The surface our binder covers takes in helices, loops and strands of YedF, a sulfurtransferase-like selenium metabolism protein from Marinilabiliaceae, and it mixes charged side chains with hydrophobic ones. The binder is a three-helix miniprotein of 72 residues. Everything said here about structure and binding comes from computational prediction, not measurement.

Here is the target sequence: MHTVDTKGHLCPEPLIMARNAMKEVKEGEKMLVISDNETSYQNLMSFLSDLGANPVADQKEGQYFIEITKPAETSSGKEGNPEAYCNIPHNMPEDSNYVVVARGANMGEGDEELGSLLIRGYFNALKGMDNLPTHIIMYNGGVKLALKDTDTSESLAELEDKGVSIIVCGTCIDYYQIKEKVSVGRISNMYQIATKLAEAGHVVYL

And here is the starting binder: MTEEERLLAEGARAYARVKRAQHEPVSPDELREMLATARRLLRELDDYNGKEARMVIYALRMAIRMVLRMLQ

Predicted structure:
């Protein structure tokens, strides 16, 4: 069995060593990766799992023994990016994100004037919160919230500056003929919108 | 090298730079440059849906928040 000893090496070296060693074995062959610390072990497990190598770990006397199987071809044809795993928190929260959907220019159903006031208030309150959504997605009448010279577009721009992705439905922009009036966010398509809704841990509909 | 691979590498380096900035003196001008880079990369990467992309995107959102706190 081919063995890669990464003891004493700092990230990203253990991941690079494992990746390079996989080039020297045939598809379906097993190999062993040895690590001497938990951080390298967690990074190796995440990296090798993402490459499709199906890592199985055993811990003995403070060392980690990771058995992998050389995968077939990777889905993208790439060998992965070891540096991404070293600098990124290895306990990235899964399904912890939420997205906000504006289906119209109002919050909820009912009085239009009140609904307009409420949605402006919502975005203002959101700017002060610690737990921000990853995306604010606007479609149908909701795309009007992103138009220049509106209070809502100003609040959305502040949220975008804080790392919230503002997504505006392109089909809706075309329908209303307002493309040149959009002042914040990114125009996107329904495939991307559907993907973000499906992958969100929680969806808030306004 | 694909566009995605290039952006992912850039994103990882951008996050690493922000992490180092937490432990050393960095001018406000350099912090603003780091922030602009993180915002650009987040925008360019947000439509990539693989797990590696999601990891880097998450890191970039964190980087933006970290730099904003350093600028306070």
């Amino acid at each position: 069995m081919h063995t890669v000893d990464t003891k004493g090496h700092l990230c990203p070296e253990p991941l690079i060593m494992a990746r390079n060693a996989m080039k020297e074995v045939k598809e379906g062959e097993k190999m062993l990766v040895i690590s001497d610390n938990e951080t390298s072990y967690q990074n190796l497990m995440s990296f090798l799992s993402d490459l499709g190598a199906n890592p199985v770990a055993d811990q003995k006397e403070g060392q980690y023994f990771i058995e992998i199987t050389k995968p077939a071809e990777t889905s993208s044809g790439k060998e992965g990016n070891p540096e991404a795993y070293c600098n990124i928190p290895h306990n990235m929260p899964e399904d912890s994100n939420y997205v906000v959907v504006a289906r119209g220019a109002n919050m909820g159903e009912g009085d239009e004037e009140l609904g307009s006031l409420l949605i402006r208030g919502y975005f203002n309150a959101l700017k002060g919160m610690d737990n921000l959504p990853t995306h604010i997605i606007m479609y149908n009448g909701g795309v009007k919230l992103a138009l220049k010279d509106t209070d809502t577009s100003e609040s959305l721009a502040e949220l975008e500056d804080k790392g919230v992705s503002i997504i505006v439905c392109g089909t809706c922009i075309d329908y209303y003929q307002i493309k040149e009036k959009v002042s914040v966010g990114r125009i996107s398509n329904m495939y991307q919108i559907a993907t973000k809704l499906a992958e969100a841990g929680h969806v808030v509909y306004l | 090298m694909t566009e995605e691979e290039r952006l992912l590498a850039e994103g990882a380096r951008a996050y690493a730079r922000v992490k180092r900035a937490q432990h050393e003196p960095v001018s406000p001008d350099e912090l603003r440059e780091m922030l602009a880079t993180a915002r650009r990369l987040l925008r360019e990467l947000d439509d990539y849906n693989g797990k590696e992309a999601r990891m880097v995107i998450y890191a970039l959102r964190m980087a933006i928040r970290m730099v904003l706190r350093m600028l306070q």

We compare each mutant with the parent sequence, meaning the best design up to that point. All substitutions are in the binder.

We begin with M62F, which is predicted to leave binding about the same. In helix 3, Met62 rests against the target's Pro89, whereas phenylalanine finds no steady partner. The salt bridge from binder Lys51 to target Glu94 also disappears. Neither contact seems essential, and the parent stays.

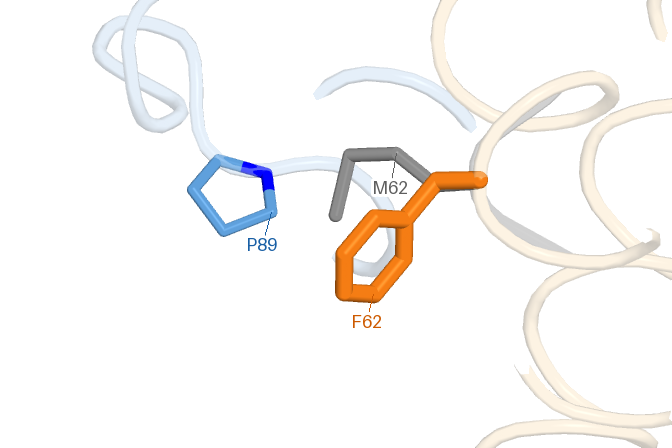
M62F near target Pro89, with the old side chain gray, the new one orange and target residues blue. Throughout, dashed lines are the polar contacts of just the one model drawn; the discussion ignores those that don't recur across predictions.

K51L is predicted to diminish binding sharply. Leucine in helix 3 cannot keep the salt bridge to target Glu94 and only grazes target Met92. Since the previous mutant loses that bridge harmlessly, it is an unlikely explanation on its own. Binder Asp47 also loses its pairing with target Lys196, which may matter more.

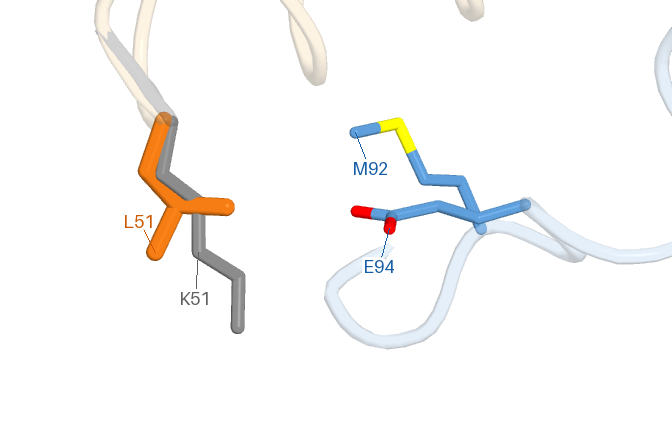
K51L beside target Met92 and Glu94, with the old binder laid onto the new pose.

A12M+R43E+E52L+M55V is expected to hurt badly. In helix 2, Arg43 pairs with target Glu160 and lies against Arg186; glutamate gives up the pairing and scarcely reaches that arginine. Val55 keeps methionine's contact with target Ile88 but loses Met92. Met12 just brushes Ile88, and position 52 has no steady partner before or after. The binder shifts, and we cannot divide the blame.

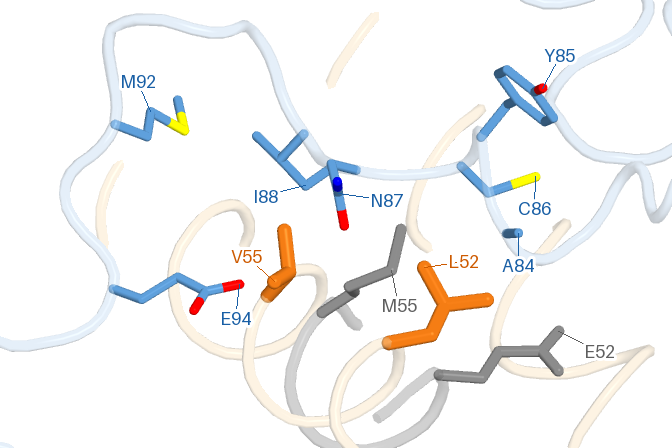
M55V and E52L near target Ala84, Tyr85, Ile88 and Met92.

With E5Q+L42E+D46S+L68Q, the binder is predicted to bind far more weakly. No reliable pose emerges, so we can only ask what is removed. In helix 2, Asp46 hydrogen-bonds to target His135 and forms salt bridges with Arg186 and Lys196, which neutral serine cannot do. Leu42 and Leu68, lying against target Gly163 and Lys162 respectively, both turn polar, while Glu5 has no steady contact to lose. The lost charge and packing are both plausible causes.

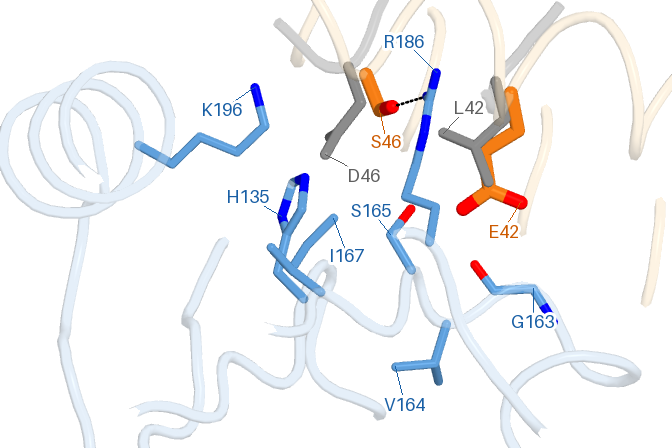
D46S and L42E with target His135, Gly163, Arg186 and Lys196.

M55I makes no appreciable difference to predicted binding. Methionine in helix 3 packs against target Ile88 and Met92, while the shorter, branched isoleucine only skims Pro89 and Met92. The binder's Lys51 again lets go of target Glu94. Methionine's packing here appears dispensable, but we keep the parent.

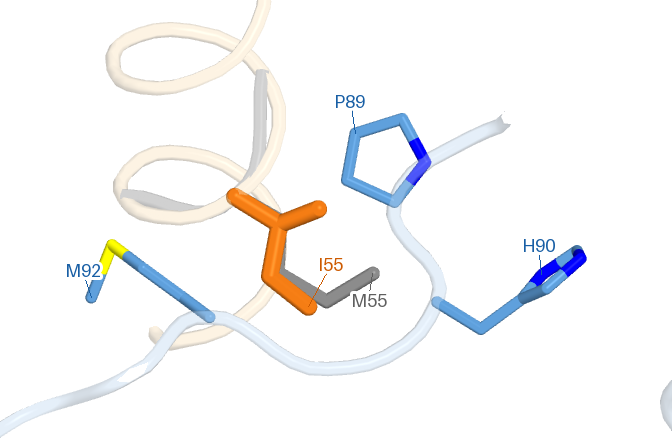
M55I beside target Pro89, His90 and Met92, with the old binder laid onto the new pose.

R43E on its own is expected to hurt binding. The salt bridge to target Glu160 goes, along with most of the contact with Arg186 and, elsewhere, the bridge from binder Lys51. Putting an acid where an arginine faces a glutamate probably trades attraction for repulsion. This could account for part of the earlier loss with the combination containing R43E.

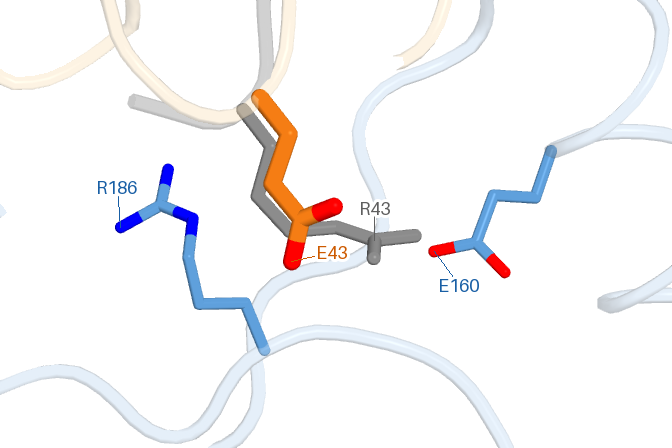
R43E with target Glu160 and Arg186.

R65Q+R69Y is predicted to boost binding. Late in helix 3, Arg65 only brushes target Asp130, Leu132 and Lys162, whereas glutamine hydrogen-bonds to the backbone of Lys162. A neutral amide may suit a spot beside lysine better than another positive charge. Position 69 has no steady contact either way, though we cannot exclude a contribution from it. Despite losing the Lys51 bridge, this mutant becomes the parent sequence.

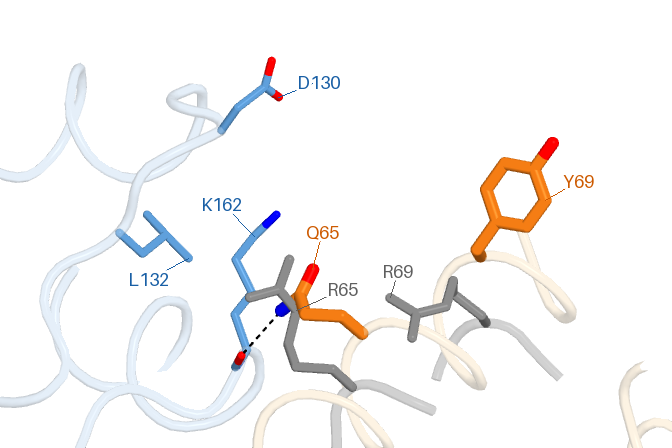
R65Q and R69Y near target Asp130, Leu132 and Lys162.

E5Q+L8I+M55R+Y58W is expected to help. The pose shifts, and helix 1 gains contacts: Gln5 makes a backbone hydrogen bond with target Asn81, the previously unengaged position 8 packs against Asn81 and Ala84, and binder Arg13 pairs with target Glu83. In helix 3, Arg55 leaves target Ile88 but lies along Tyr85 and Met92 and hydrogen-bonds to the backbone of Ala84. Trp58 keeps tyrosine's contacts with target Pro89 and Met92, though not Pro93. The broader footprint may explain the gain, but no single substitution can take credit. All four go forward.

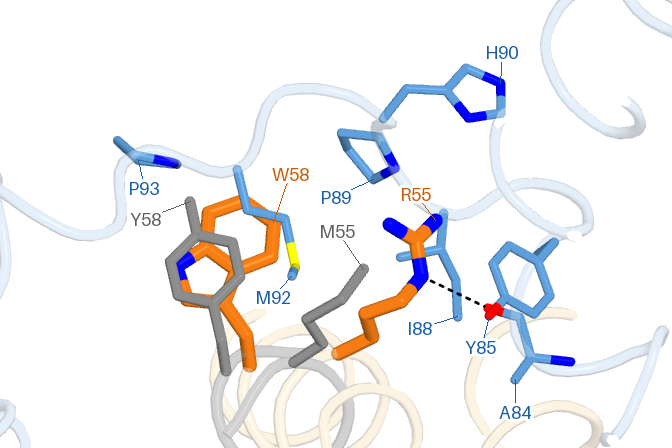
M55R and Y58W with target Ala84, Tyr85, Ile88, Pro89 and Met92.

For I8Q+R39T+R43L+R54Y, the prediction is much weaker binding, with no dependable pose. In the parent, Arg39 hydrogen-bonds to the backbone of target Asp161, Arg43 pairs with Glu160, and Arg54 pairs with Glu199. Removing these arginines probably spoils the match to the target's acidic residues. Ile8, which packs against target Asn81 and Ala84, turns polar as well, so the cause may be shared.

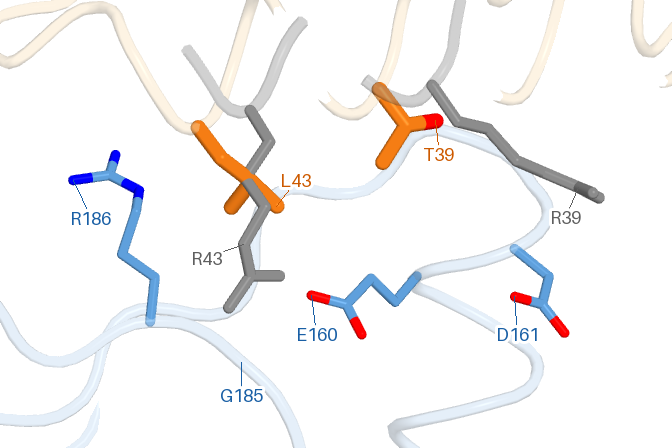
R43L and R39T near target Glu160, Asp161, Gly185 and Arg186, with the mutant laid onto the parent's pose.

Q5L+R39K+D47Q+Q65E is predicted to diminish binding greatly. In the loop after helix 2, Gln47 keeps a backbone hydrogen bond with target Gln192 but lacks aspartate's salt bridges to Arg186 and Lys196. Glu65 loses the hydrogen bond to target Lys162, and Leu5 the one to Asn81, although Lys39 does pair with Asp161. The binder shifts, bringing its Asp46 close to the like charge of target Asp95. Losing the acid at 47 is a reasonable suspect, but it is not tested alone.

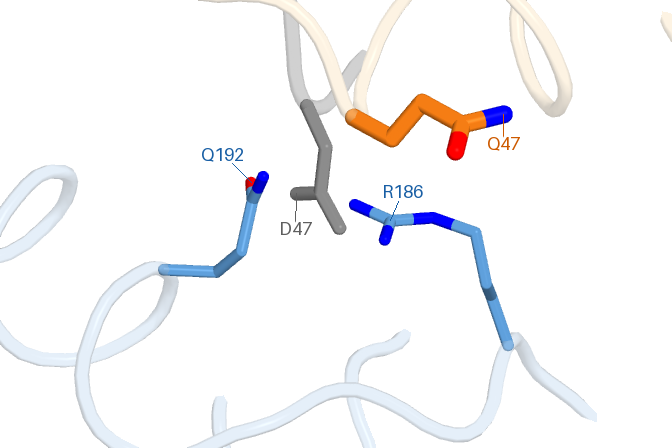
D47Q with target Arg186 and Gln192, with the old binder laid onto the new pose.

With E52M, the binder is predicted to bind more tightly. In the current pose, Glu52 of helix 3 sits against target Gly80, Asn81, Ala84 and Tyr85, hydrogen-bonding to the Asn81 backbone. Methionine gives up that bond and settles on Ala84, Tyr85 and Ile88, while binder Ala12 also comes to rest on Ala84 and Ile88. This largely nonpolar patch probably prefers a flexible hydrophobic side chain to a charge that is costly to bury. This mutant is our new parent sequence.

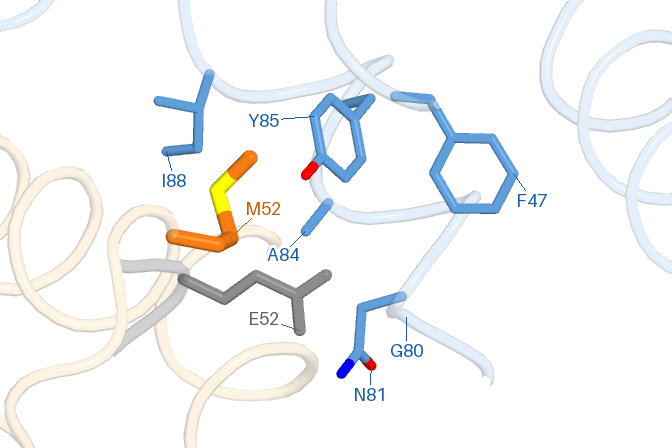
E52M with target Gly80, Asn81, Ala84, Tyr85 and Ile88.

L42R+R61W is expected to hurt severely. From helix 3, Arg61 hydrogen-bonds to target Ser165 and the backbones of Thr134 and Gly163; tryptophan merely leans on Lys162 and Gly163. The new Arg42 takes over those backbone bonds while keeping leucine's contact with Gly163. But the pose shifts, and helix 1 loses contacts with target Asn81, Glu83 and Met92. Supplying the bonds from another helix apparently does not compensate.

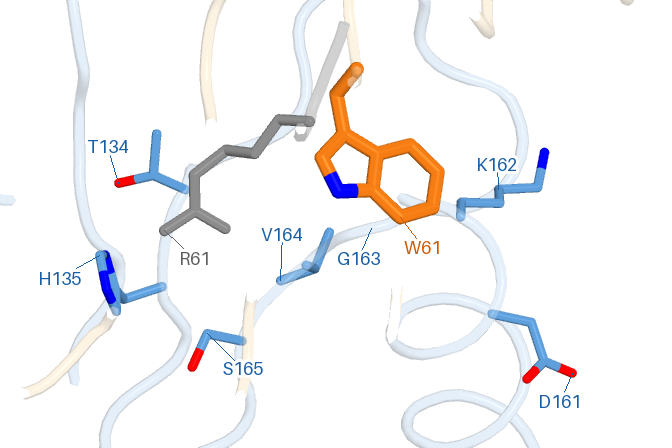
R61W with target Thr134, Lys162, Gly163 and Ser165.

D46Y+I64N is predicted to bind far more weakly than the parent. Tyrosine spreads across target Thr134, His135 and the stretch from Gly163 to Ser165, but gives up aspartate's salt bridges to Arg186 and Lys196. In helix 3, Asn64 loses isoleucine's packing against target Lys162 and Gly163. New contacts form elsewhere too, yet they seem a poor exchange for that charge pairing and hydrophobic fit.

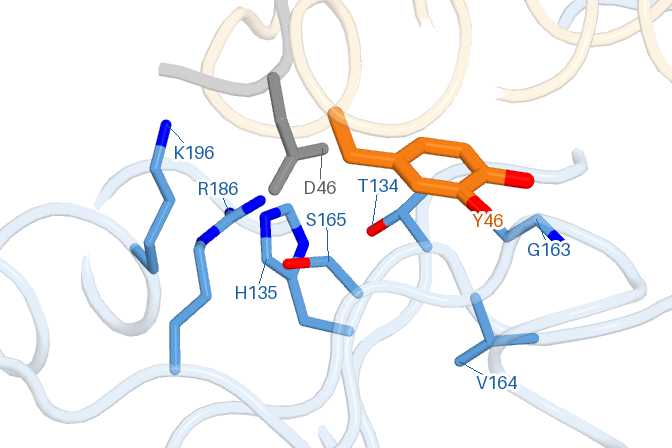
D46Y with target Thr134, His135, Gly163, Arg186 and Lys196.

Y15F+M52S is predicted to diminish binding. In helix 1, Tyr15 covers target Ile88, Pro89 and Met92, and phenylalanine retains only Pro89. Serine at 52 hydrogen-bonds to target Asp50 but abandons Ala84, Tyr85 and Ile88. Both substitutions thin the packing around Ile88, which probably outweighs the polar contacts gained.

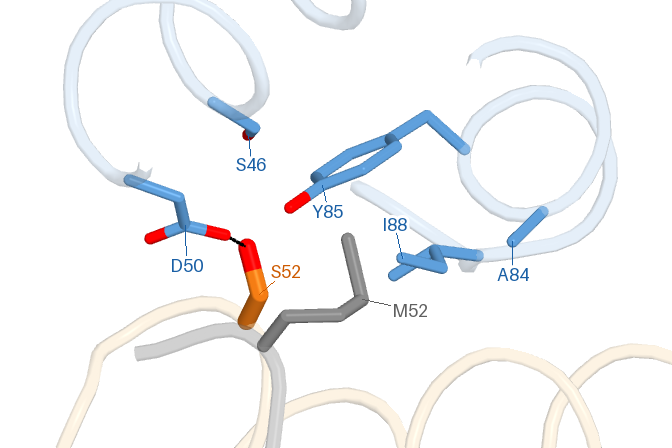
M52S with target Asp50, Ala84, Tyr85 and Ile88.

A12L is expected to hurt. Alanine in helix 1 fits against target Ala84 and Ile88, while leucine touches only Ile88. Its neighbors Ile8, Tyr15 and Ala16 lose contact with target Asn81, Met92 and Asn87, respectively. The extra bulk may prop the helix away from the surface.

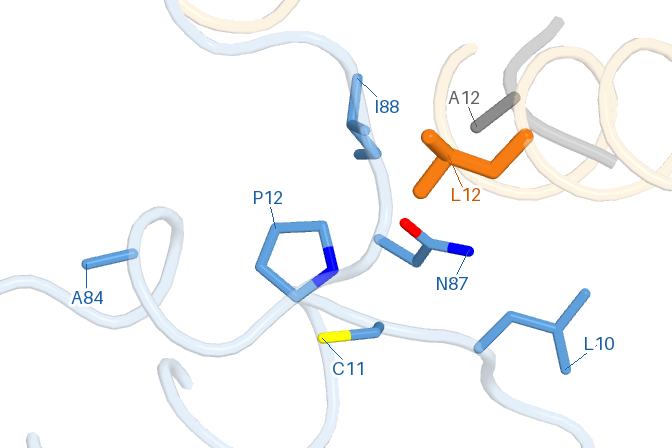
A12L with target Ala84, Asn87 and Ile88.

With R54Q, the binder is predicted to bind more weakly. In this parent, Arg54 of helix 3 forms salt bridges with target Glu94 and Asp95 and hydrogen-bonds to the Glu94 backbone. Glutamine makes no steady contact, and helix 1 loosens as well. That acidic loop seems to call for arginine's reach and charge.

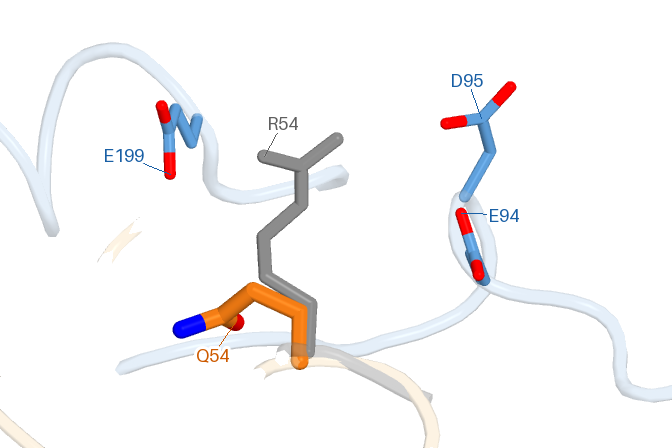
R54Q with target Glu94, Asp95 and Glu199.

Our best design therefore carries E5Q+L8I+E52M+M55R+Y58W+R65Q+R69Y. It is predicted to bind far more tightly than the starting binder, with a confidently modelled interface.

Here is its sequence: MTEEQRLIAEGARAYARVKRAQHEPVSPDELREMLATARRLLRELDDYNGKMARRVIWALRMAIQMVLYMLQ

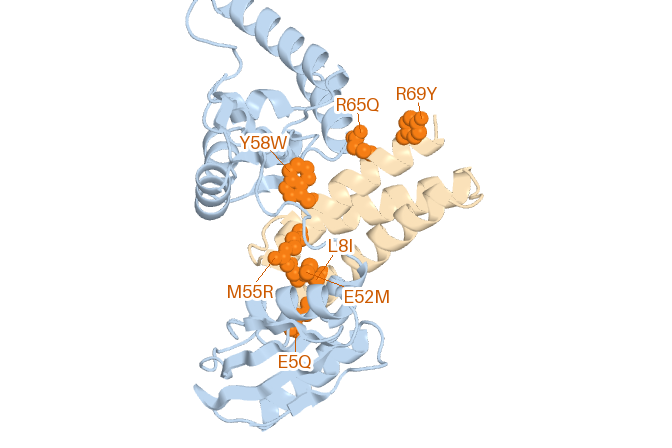
The final complex, with the target pale blue, the binder pale orange and side chains that differ from the start as orange spheres.

So what does this target want? The predictions favor acids at binder positions 46 and 47, facing target Arg186 and Lys196, and arginine at 61 for the hydrogen bonds around Thr134, Gly163 and Ser165. Beside target Lys162 and Gly163, they favor hydrophobic residues at 42, 64 and 68, with glutamine at 65. These preferences all come from combined substitutions.

Single substitutions give firmer guidance: arginine at 43 for target Glu160, arginine at 54 for Glu94 and Asp95, and lysine over leucine at 51. Against target Ala84, Tyr85 and Ile88, the predictions favor methionine at 52 with a small alanine at 12. In the final model, binder Tyr15, Arg55 and Trp58 cover the neighboring loop around Met92, and Arg55 also pairs with target Asp50 and Glu94.

The predictions argue against neutralizing or reversing the binder's key charges, crowding position 12, and trading hydrophobic packing for polar side chains.